# Designing a minibinder against a release factor methyltransferase

The surface we are looking at is a stretch of helix, a strand and their neighbouring loops on the peptide chain release factor N(5)-glutamine methyltransferase of an Omnitrophica bacterium. Every structure and effect you will meet comes from computer prediction, not measurement.

Here is the target: MEYSETVPVQYQEGTAAFMDMNVLVDPRVLIPRPETELLVSVAAGLCRGKSWKSPVILDVGTGTGVIPLGLTKLIEDCRVIGADICEEALNVARENLRRFNREDRVELVVSDMFAAFVPEYENFFDCVVSNPPYVSEKDYEGLDAWVKAEPRIALCAGREGMDHLNVLAGQSGRFLAPGGFIAVEAGYDQAQKVKDAFRVSGFTDITAFRDFNGYERVITGWKRG

And here is our starting minibinder, with two helices and 63 residues: MRRFREDRDKGGARRALRELYEALMELIIEMMAKADDPEAQEEYLEIYEKVFKVIKEALEELD

This is the structural model for those sequences.
């Protein structure tokens, strides 16, 4: 067996575990994180709590497609659009959708954030979900080599690490149906900044959910009905 | 080193705590989502915070 300390084992094996699924990964995509399972669970739970029969969900920055896979596992009749700026990442996501027979409930779209959805998807989605890049430029420099083996575009979010989170906060409301919600994963120290951005953007009932290590990891906000 | 052996011995306990966290989290999220009353939702958030306090203290003892 070939061994390398600078290459993640998941890339060497070609798979990563997520919610009892072994999904395909390679260096075109971020390797799914355990914290992202919380994001999926929160989003699915909120959808079920609203008794939405067939929620329509947008996953911004879908990467491997694990969020659409997880949501369709937890919500029987949901439909998900997985968007990513990187077409090569969407090729990985497409293989994963085929692997788990989810092609009929998940559509993949090349988009820089919300760019592909203007203007036809305004007030359209019941839920916007995202695990966006949130690593600052300074923190990226200090990452271990095997983390840097993952795509920089999937990790870095500008000087303060808030570029993508700020876009999500500022623009998601346009694409949410009235009464819909946003759910985002954020870095361990970013929850208050995200809550503030959600408040400034007019979201209500802003809530944070803690990961296993006790950090506020998933932040949600509701669009007024 | 002694710490590597201790860390290995604690792997099963850490995994058990993660499984407990996931089960309780799923339950609390589902209960919050089904509560149509803001006062009940606040009570479930308080339970959520108490669960994390217990788990965090247990994790600190493993470290």
């Amino acid at each position: 067996m070939e061994y390398s300390e600078t290459v993640p084992v998941q890339y060497q094996e070609g798979t990563a575990a997520f919610m009892d699924m072994n999904v395909l990964v390679d260096p075109r995509v971020l390797i799914p994180r355990p914290e992202t399972e919380l994001l999926v669970s929160v989003a699915a739970g909120l959808c079920r709590g609203k008794s939405w029969k067939s929620p329509v969900i947008l996953d911004v920055g879908t990467g491997t497609g694990v969020i659409p896979l997880g949501l369709t596992k937890l919500i029987e009749d949901c439909r998900v659009i997985g968007a990513d700026i990187c077409e090569e990442a969407l090729n990985v996501a497409r293989e994963n959708l085929r692997r788990f027979n989810r092609e009929d409930r998940v559509e993949l779209v090349v988009s820089d954030m919300f760019a592909a959805f203007v203007p036809e998807y305004e007030n359209f989605f019941d839920c916007v979900v995202s695990n966006p890049p949130y690593v600052s430029e300074k923190d990226y420099e200090g990452l271990d080599a095997w983390v840097k083996a993952e795509p920089r575009i999937a990790l870095c979010a500008g000087r303060e690490g808030m570029d993508h989170l700020n876009v999500l906060a500022g623009q998601s409301g346009r694409f949410l149906a009235p009464g819909g919600f946003i759910a985002v994963e954020a870095g361990y120290d970013q929850a208050q900044k995200v809550k503030d951005a959600f408040r400034v953007s007019g979201f209500t009932d802003i809530t944070a959910f803690r990961d296993f290590n006790g950090y506020e990891r998933v932040i949600t906000g509701w669009k007024r009905g | 080193m002694r710490r590597f052996r201790e860390d290995r011995d604690k792997g099963g306990a850490r995994r058990a705590l993660r499984e407990l966290y996931e089960a309780l989290m799923e339950l609390i999220i589902e209960m919050m989502a089904k509560a149509d009353d803001p006062e009940a939702q606040e009570e479930y958030l308080e339970i959520y915070e108490k669960v994390f306090k217990v788990i965090k203290e247990a994790l600190e003892e493993l470290d």

The model cannot place this binder reliably. Each mutant carries swaps in the binder and is compared with the incumbent, the best design so far.

## 1. I29R and E49W

The I29R, E49W form is predicted to grip the target less tightly. With one swap in each helix, it remains as hard to place as the start, so contacts offer no explanation.

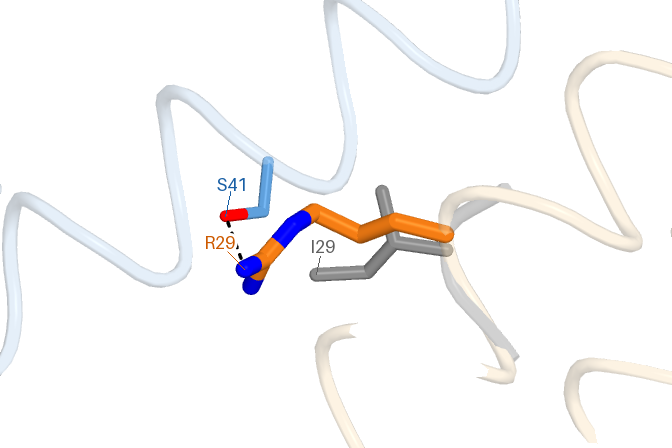
I29R near target S41, with the old binder laid onto the new pose; close-ups show old side chains gray, new ones orange and target residues blue. Here and below, any dashes link polar atoms that lie close in one sampled model; only those that persist from model to model count as bonds in the text.

## 2. F52K and L59W

F52K with L59W is likely a setback in the model. The second helix gains a charge and a bulky ring, but with no dependable pose we cannot blame either.

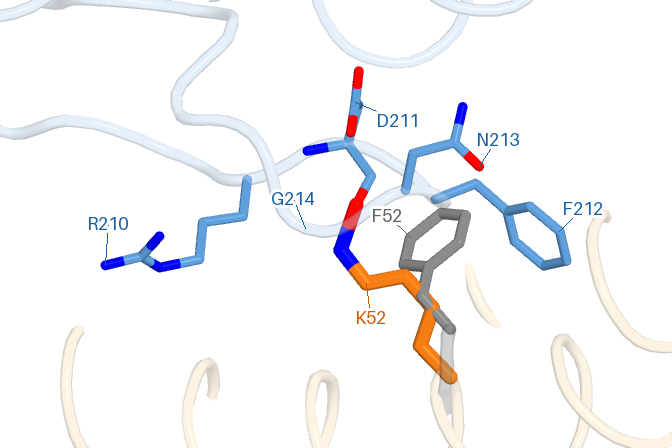
F52K near target R210 through G214, with the old binder laid onto the new pose.

## 3. F52I and L59M

Computed affinity following F52I and L59M is maintained. Contacts do emerge, with I52 against target R210 and M59 against target F212, but they bring no advantage, and the start stays the incumbent.

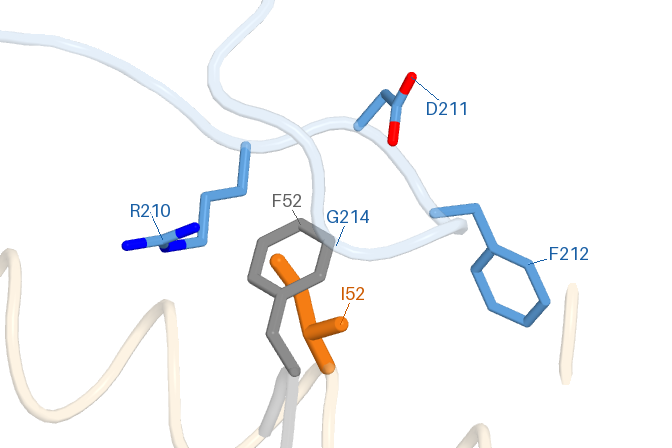
F52I with target R210, D211, F212 and G214.

## 4. E26V and I29V

In the modelling, E26V with I29V appears to boost binding. The binder now has a credible pose: V26 rests on target S41, and V29 nestles among target V42, G45, L46 and F209. Compact, nonpolar side chains plausibly let the first helix settle close to the target's, though we cannot divide the credit. This mutant becomes the incumbent.

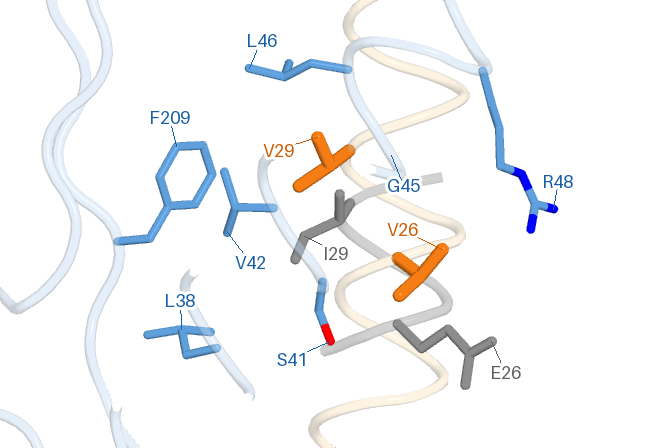
E26V and I29V with target S41, V42, G45, L46 and F209.

## 5. V26Q

The predicted binding verdict on V26Q: worsened. Valine sits against target S41, whereas glutamine only grazes S41, G45, R48 and L74. A longer, polar side chain seems to fit poorly here, so V26 stays.

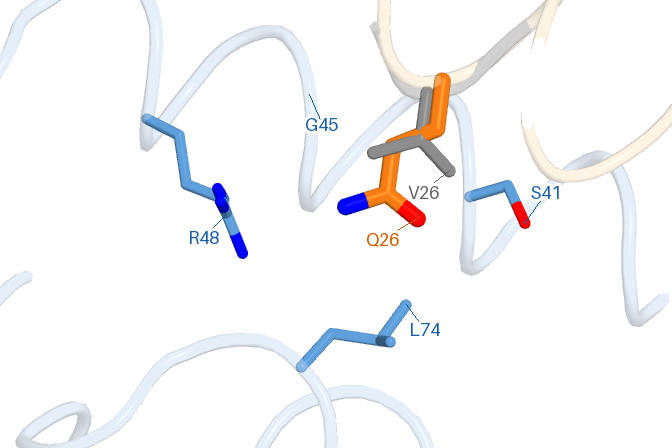
V26Q with target S41, G45, R48 and L74.

## 6. Y21S, E30D and I55L

The Y21S, E30D, I55L form is expected to hold the target less tightly. In the incumbent, Y21 and I55 touch target F212, Y21 hydrogen-bonds to target R210's backbone, and E30 salt-bridges to target R48. The mutant's pose becomes uncertain, and any of the swaps could be responsible.

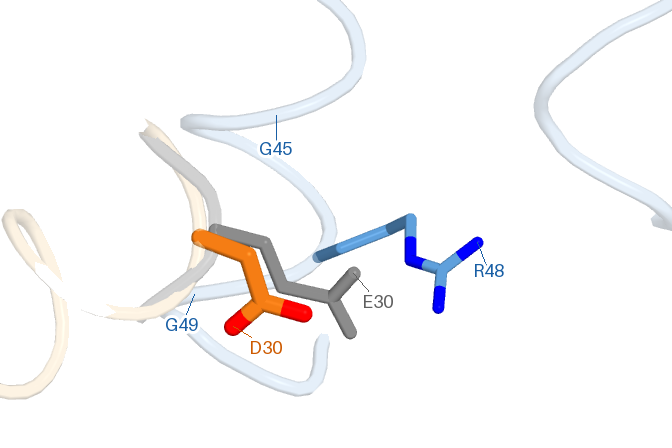
E30D with target G45, R48 and G49.

## 7. F52Q

F52Q is likely a large improvement, by prediction. Phenylalanine leans on target R210 and G214; glutamine hydrogen-bonds to R210's backbone. Exposed backbone offers polar partners that a phenyl ring cannot satisfy, which may explain the gain.

The interface also shifts. Binder L45 meets target F209, and binder Y48 meets target L38. Binder E22 trades an awkward approach to target E37 for a salt bridge with target K73. Meanwhile, binder Y21 loses its hydrogen bond and binder R18 leaves target F212. We carry Q52 forward.

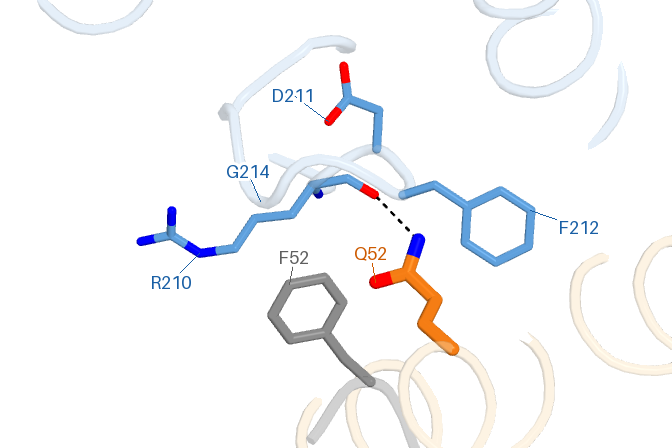
F52Q with target R210, D211, F212 and G214.

## 8. Y21W

Predicted affinity after Y21W holds level. Either ring lies against target F212, and although binder M25 picks up target L38 and S41, the extra bulk earns nothing. We keep tyrosine.

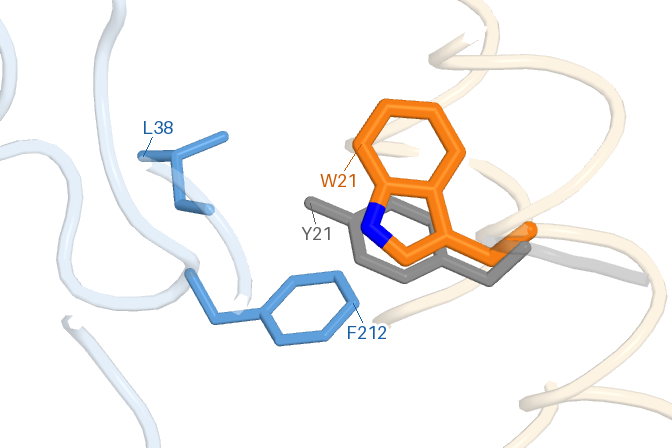
Y21W with target L38 and F212.

## 9. E22D, E49R and I55A

By calculation, E22D, E49R and I55A together appear to compromise binding. Binder E22 loses its salt bridge to target K73, and binder E49 its bridge to target R210. D22 sits near the like-charged target E37, R49 finds no stable partner, and A55 still touches target F212. Charge looks the likelier problem, and the incumbent stands.

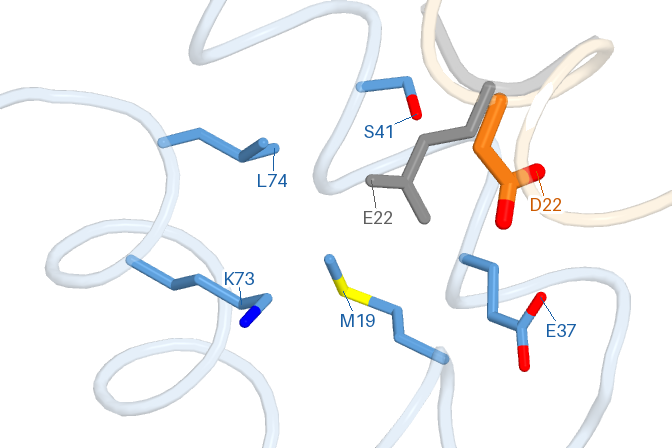
E22D with target M19, E37, S41, K73 and L74.

## 10. Y21M and K56W

For Y21M with K56W, the computed verdict is steady binding. Position 21 lets go of target F212. W56 still touches F212 but lacks lysine's hydrogen bond to its backbone, while binder Q52 gains contact with target D211. The losses are either minor or offset, and we adopt neither swap.

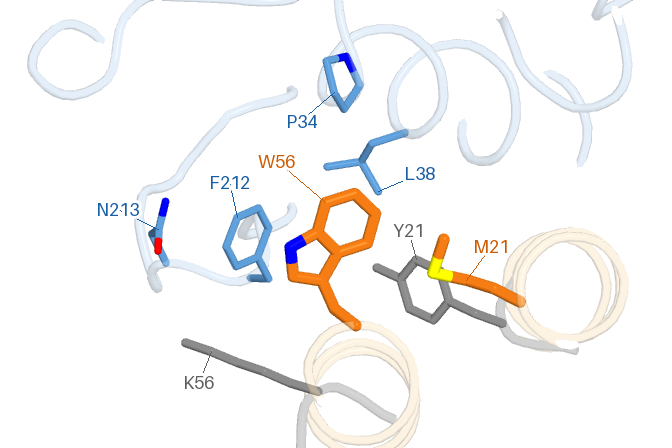
Y21M and K56W with target P34, L38, F212 and N213.

## 11. Y48W

The Y48W form is modelled as gripping just as tightly. Tryptophan preserves tyrosine's contacts with target L38 and F209 and its hydrogen bond to target R210's backbone. It also reaches target V42, and binder L45 reaches target T207. Either aromatic hydrogen-bond donor seems adequate, so Y48 remains.

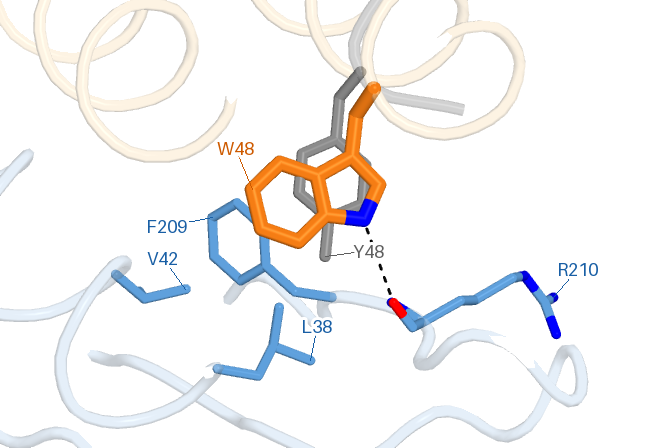
Y48W with target L38, V42, F209 and R210.

## 12. E22D and E49R

E22D with E49R is a probable setback in the predictions. Again both salt bridges go, D22 lies near target E37, and R49 has no lasting partner. So this pair does harm even without I55A, though we cannot separate its members. We discard it.

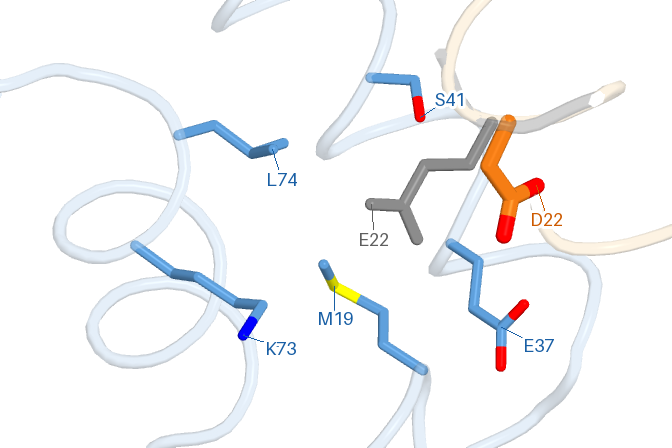
E22D with target M19, E37, S41, K73 and L74.

## 13. E22R, M25V and E61D

Expected affinity following E22R, M25V and E61D increases. R22 gives up glutamate's bridge to target K73, bridges to target E37 instead, and lies against target M19. V25 sits on target S41, which methionine only brushes. Neither residue at 61 makes stable target contact.

Pairing a positive charge with E37 is an attractive explanation, but the closer fit at 25 could matter too. All three swaps enter the incumbent.

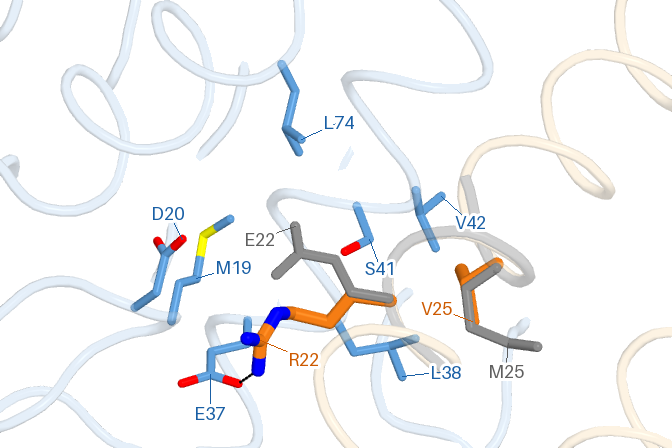
E22R and M25V with target M19, E37, L38 and S41.

## 14. M32W and L45M

In the model, M32W with L45M appears neutral. Position 32 moves from target F209 to L46 and T207, while position 45 stays on F209. Binder R15 and E19 also reach target D20. The contacts rearrange without benefit, so we pass.

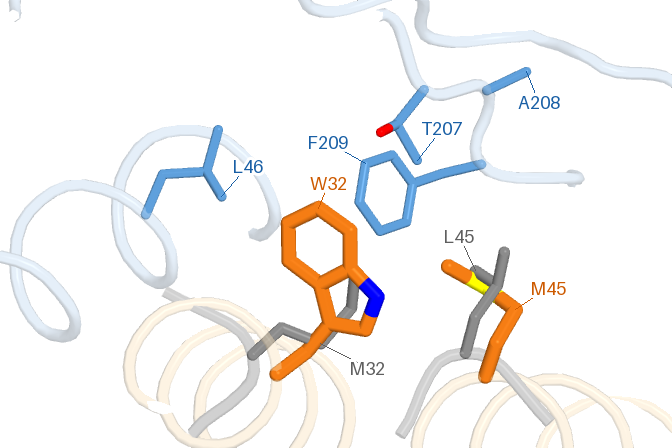
M32W and L45M with target L46, T207, A208 and F209.

## 15. E49N

The modelled verdict on E49N: binding is steady. The salt bridge to target R210 fades to a glancing touch, and binder Q52 gains contact with target D211. That bridge looks dispensable, suggesting that the earlier E22D, E49R penalty comes from position 22 or from putting arginine near R210. The incumbent keeps E49.

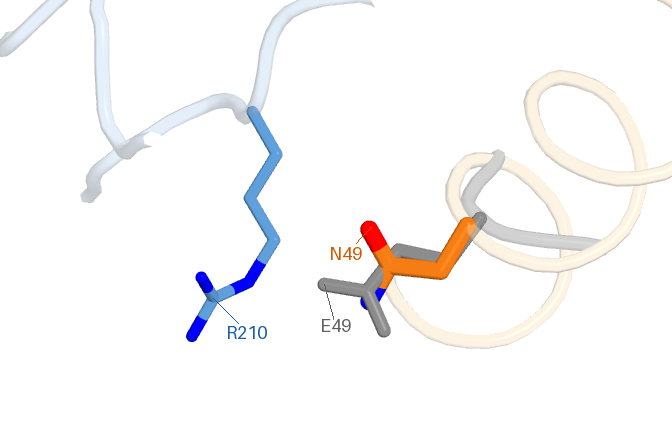
E49N with target R210.

## 16. A33I

The A33I form is predicted to hold on equally well. Isoleucine retains alanine's contacts with target L46 and G49 and adds K50. Binder V25 gains target L38 and binder Q52 gains target D211, but binder V29 loses target V42 and binder E30 loses target G45. Perhaps the bulk simply nudges the helix. We stay with alanine.

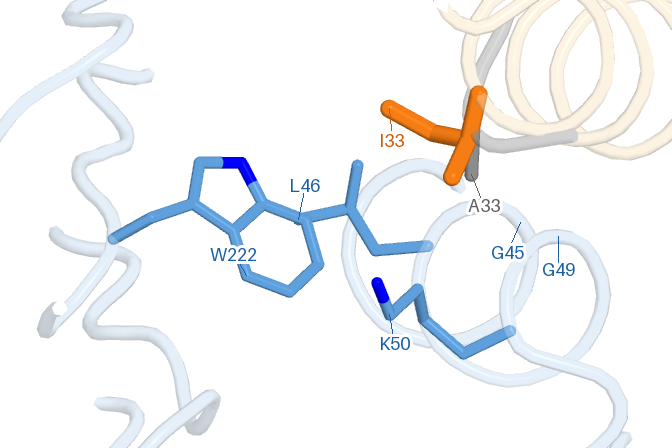
A33I with target G45, L46, G49, K50 and W222.

## 17. I55T

I55T is likely a wash, computationally. Threonine, branched like isoleucine, still touches target F212. Binder E49's bridge to target R210 disappears, again without apparent cost. I55 stays.

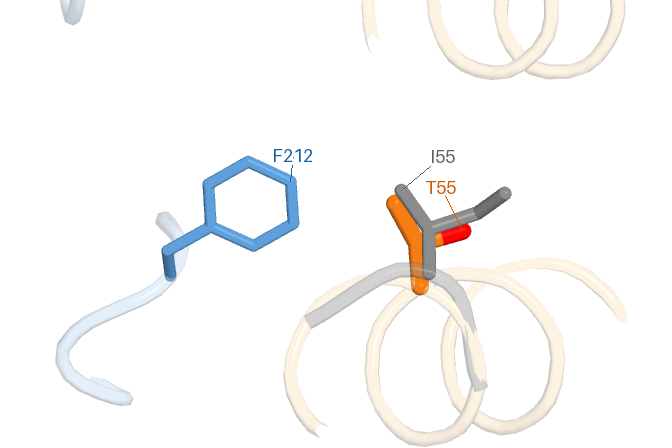
I55T with target F212.

## 18. E30W

Predicted affinity following E30W decreases. Tryptophan covers the same target residues, G45, R48 and G49, but replaces the salt bridge to R48 with a hydrogen bond to its backbone. Binder V26 also loses contact with R48. The charge pair probably matters, so we retain E30.

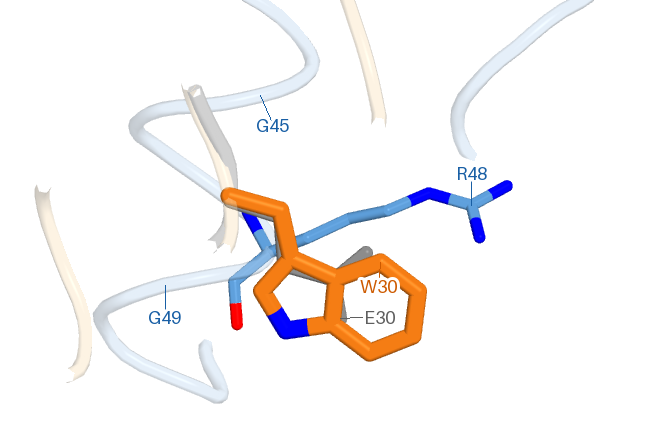
E30W with target G45, R48 and G49.

## What this target wants

Our best design is mutant 13, carrying E22R, M25V, E26V, I29V, F52Q and E61D. It has a confidently modelled interface and is predicted to bind far better than the start.

Its sequence is: MRRFREDRDKGGARRALRELYRALVVLIVEMMAKADDPEAQEEYLEIYEKVQKVIKEALEDLD

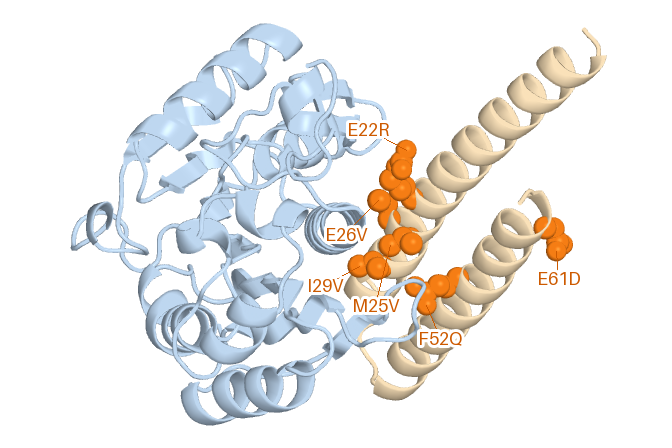
The final complex, with the target pale blue, the binder pale orange and side chains that differ from the start as orange spheres.

On the binder's first helix, the predictions favor compact, nonpolar side chains at 25, 26 and 29, facing the target helix from S41 to L46. Flanking them are complementary charges: arginine at 22 for target E37, and glutamate at 30 for target R48. Of these, only 26 and 30 are tested by single swaps.

On the second helix, they most clearly favor glutamine at 52, which in the final model hydrogen-bonds to the backbone of target R210 and D211. An aromatic donor at 48 also reaches R210's backbone. Binder M32, L45 and Y48 cover target F209, while binder Y21, Q52, I55, K56 and L59 surround target F212.

The predictions argue against glutamine at 26, tryptophan at 30, phenylalanine at 52, and D22 combined with R49. Extra bulk at 21, 33 or 48 is tolerated but brings no predicted gain.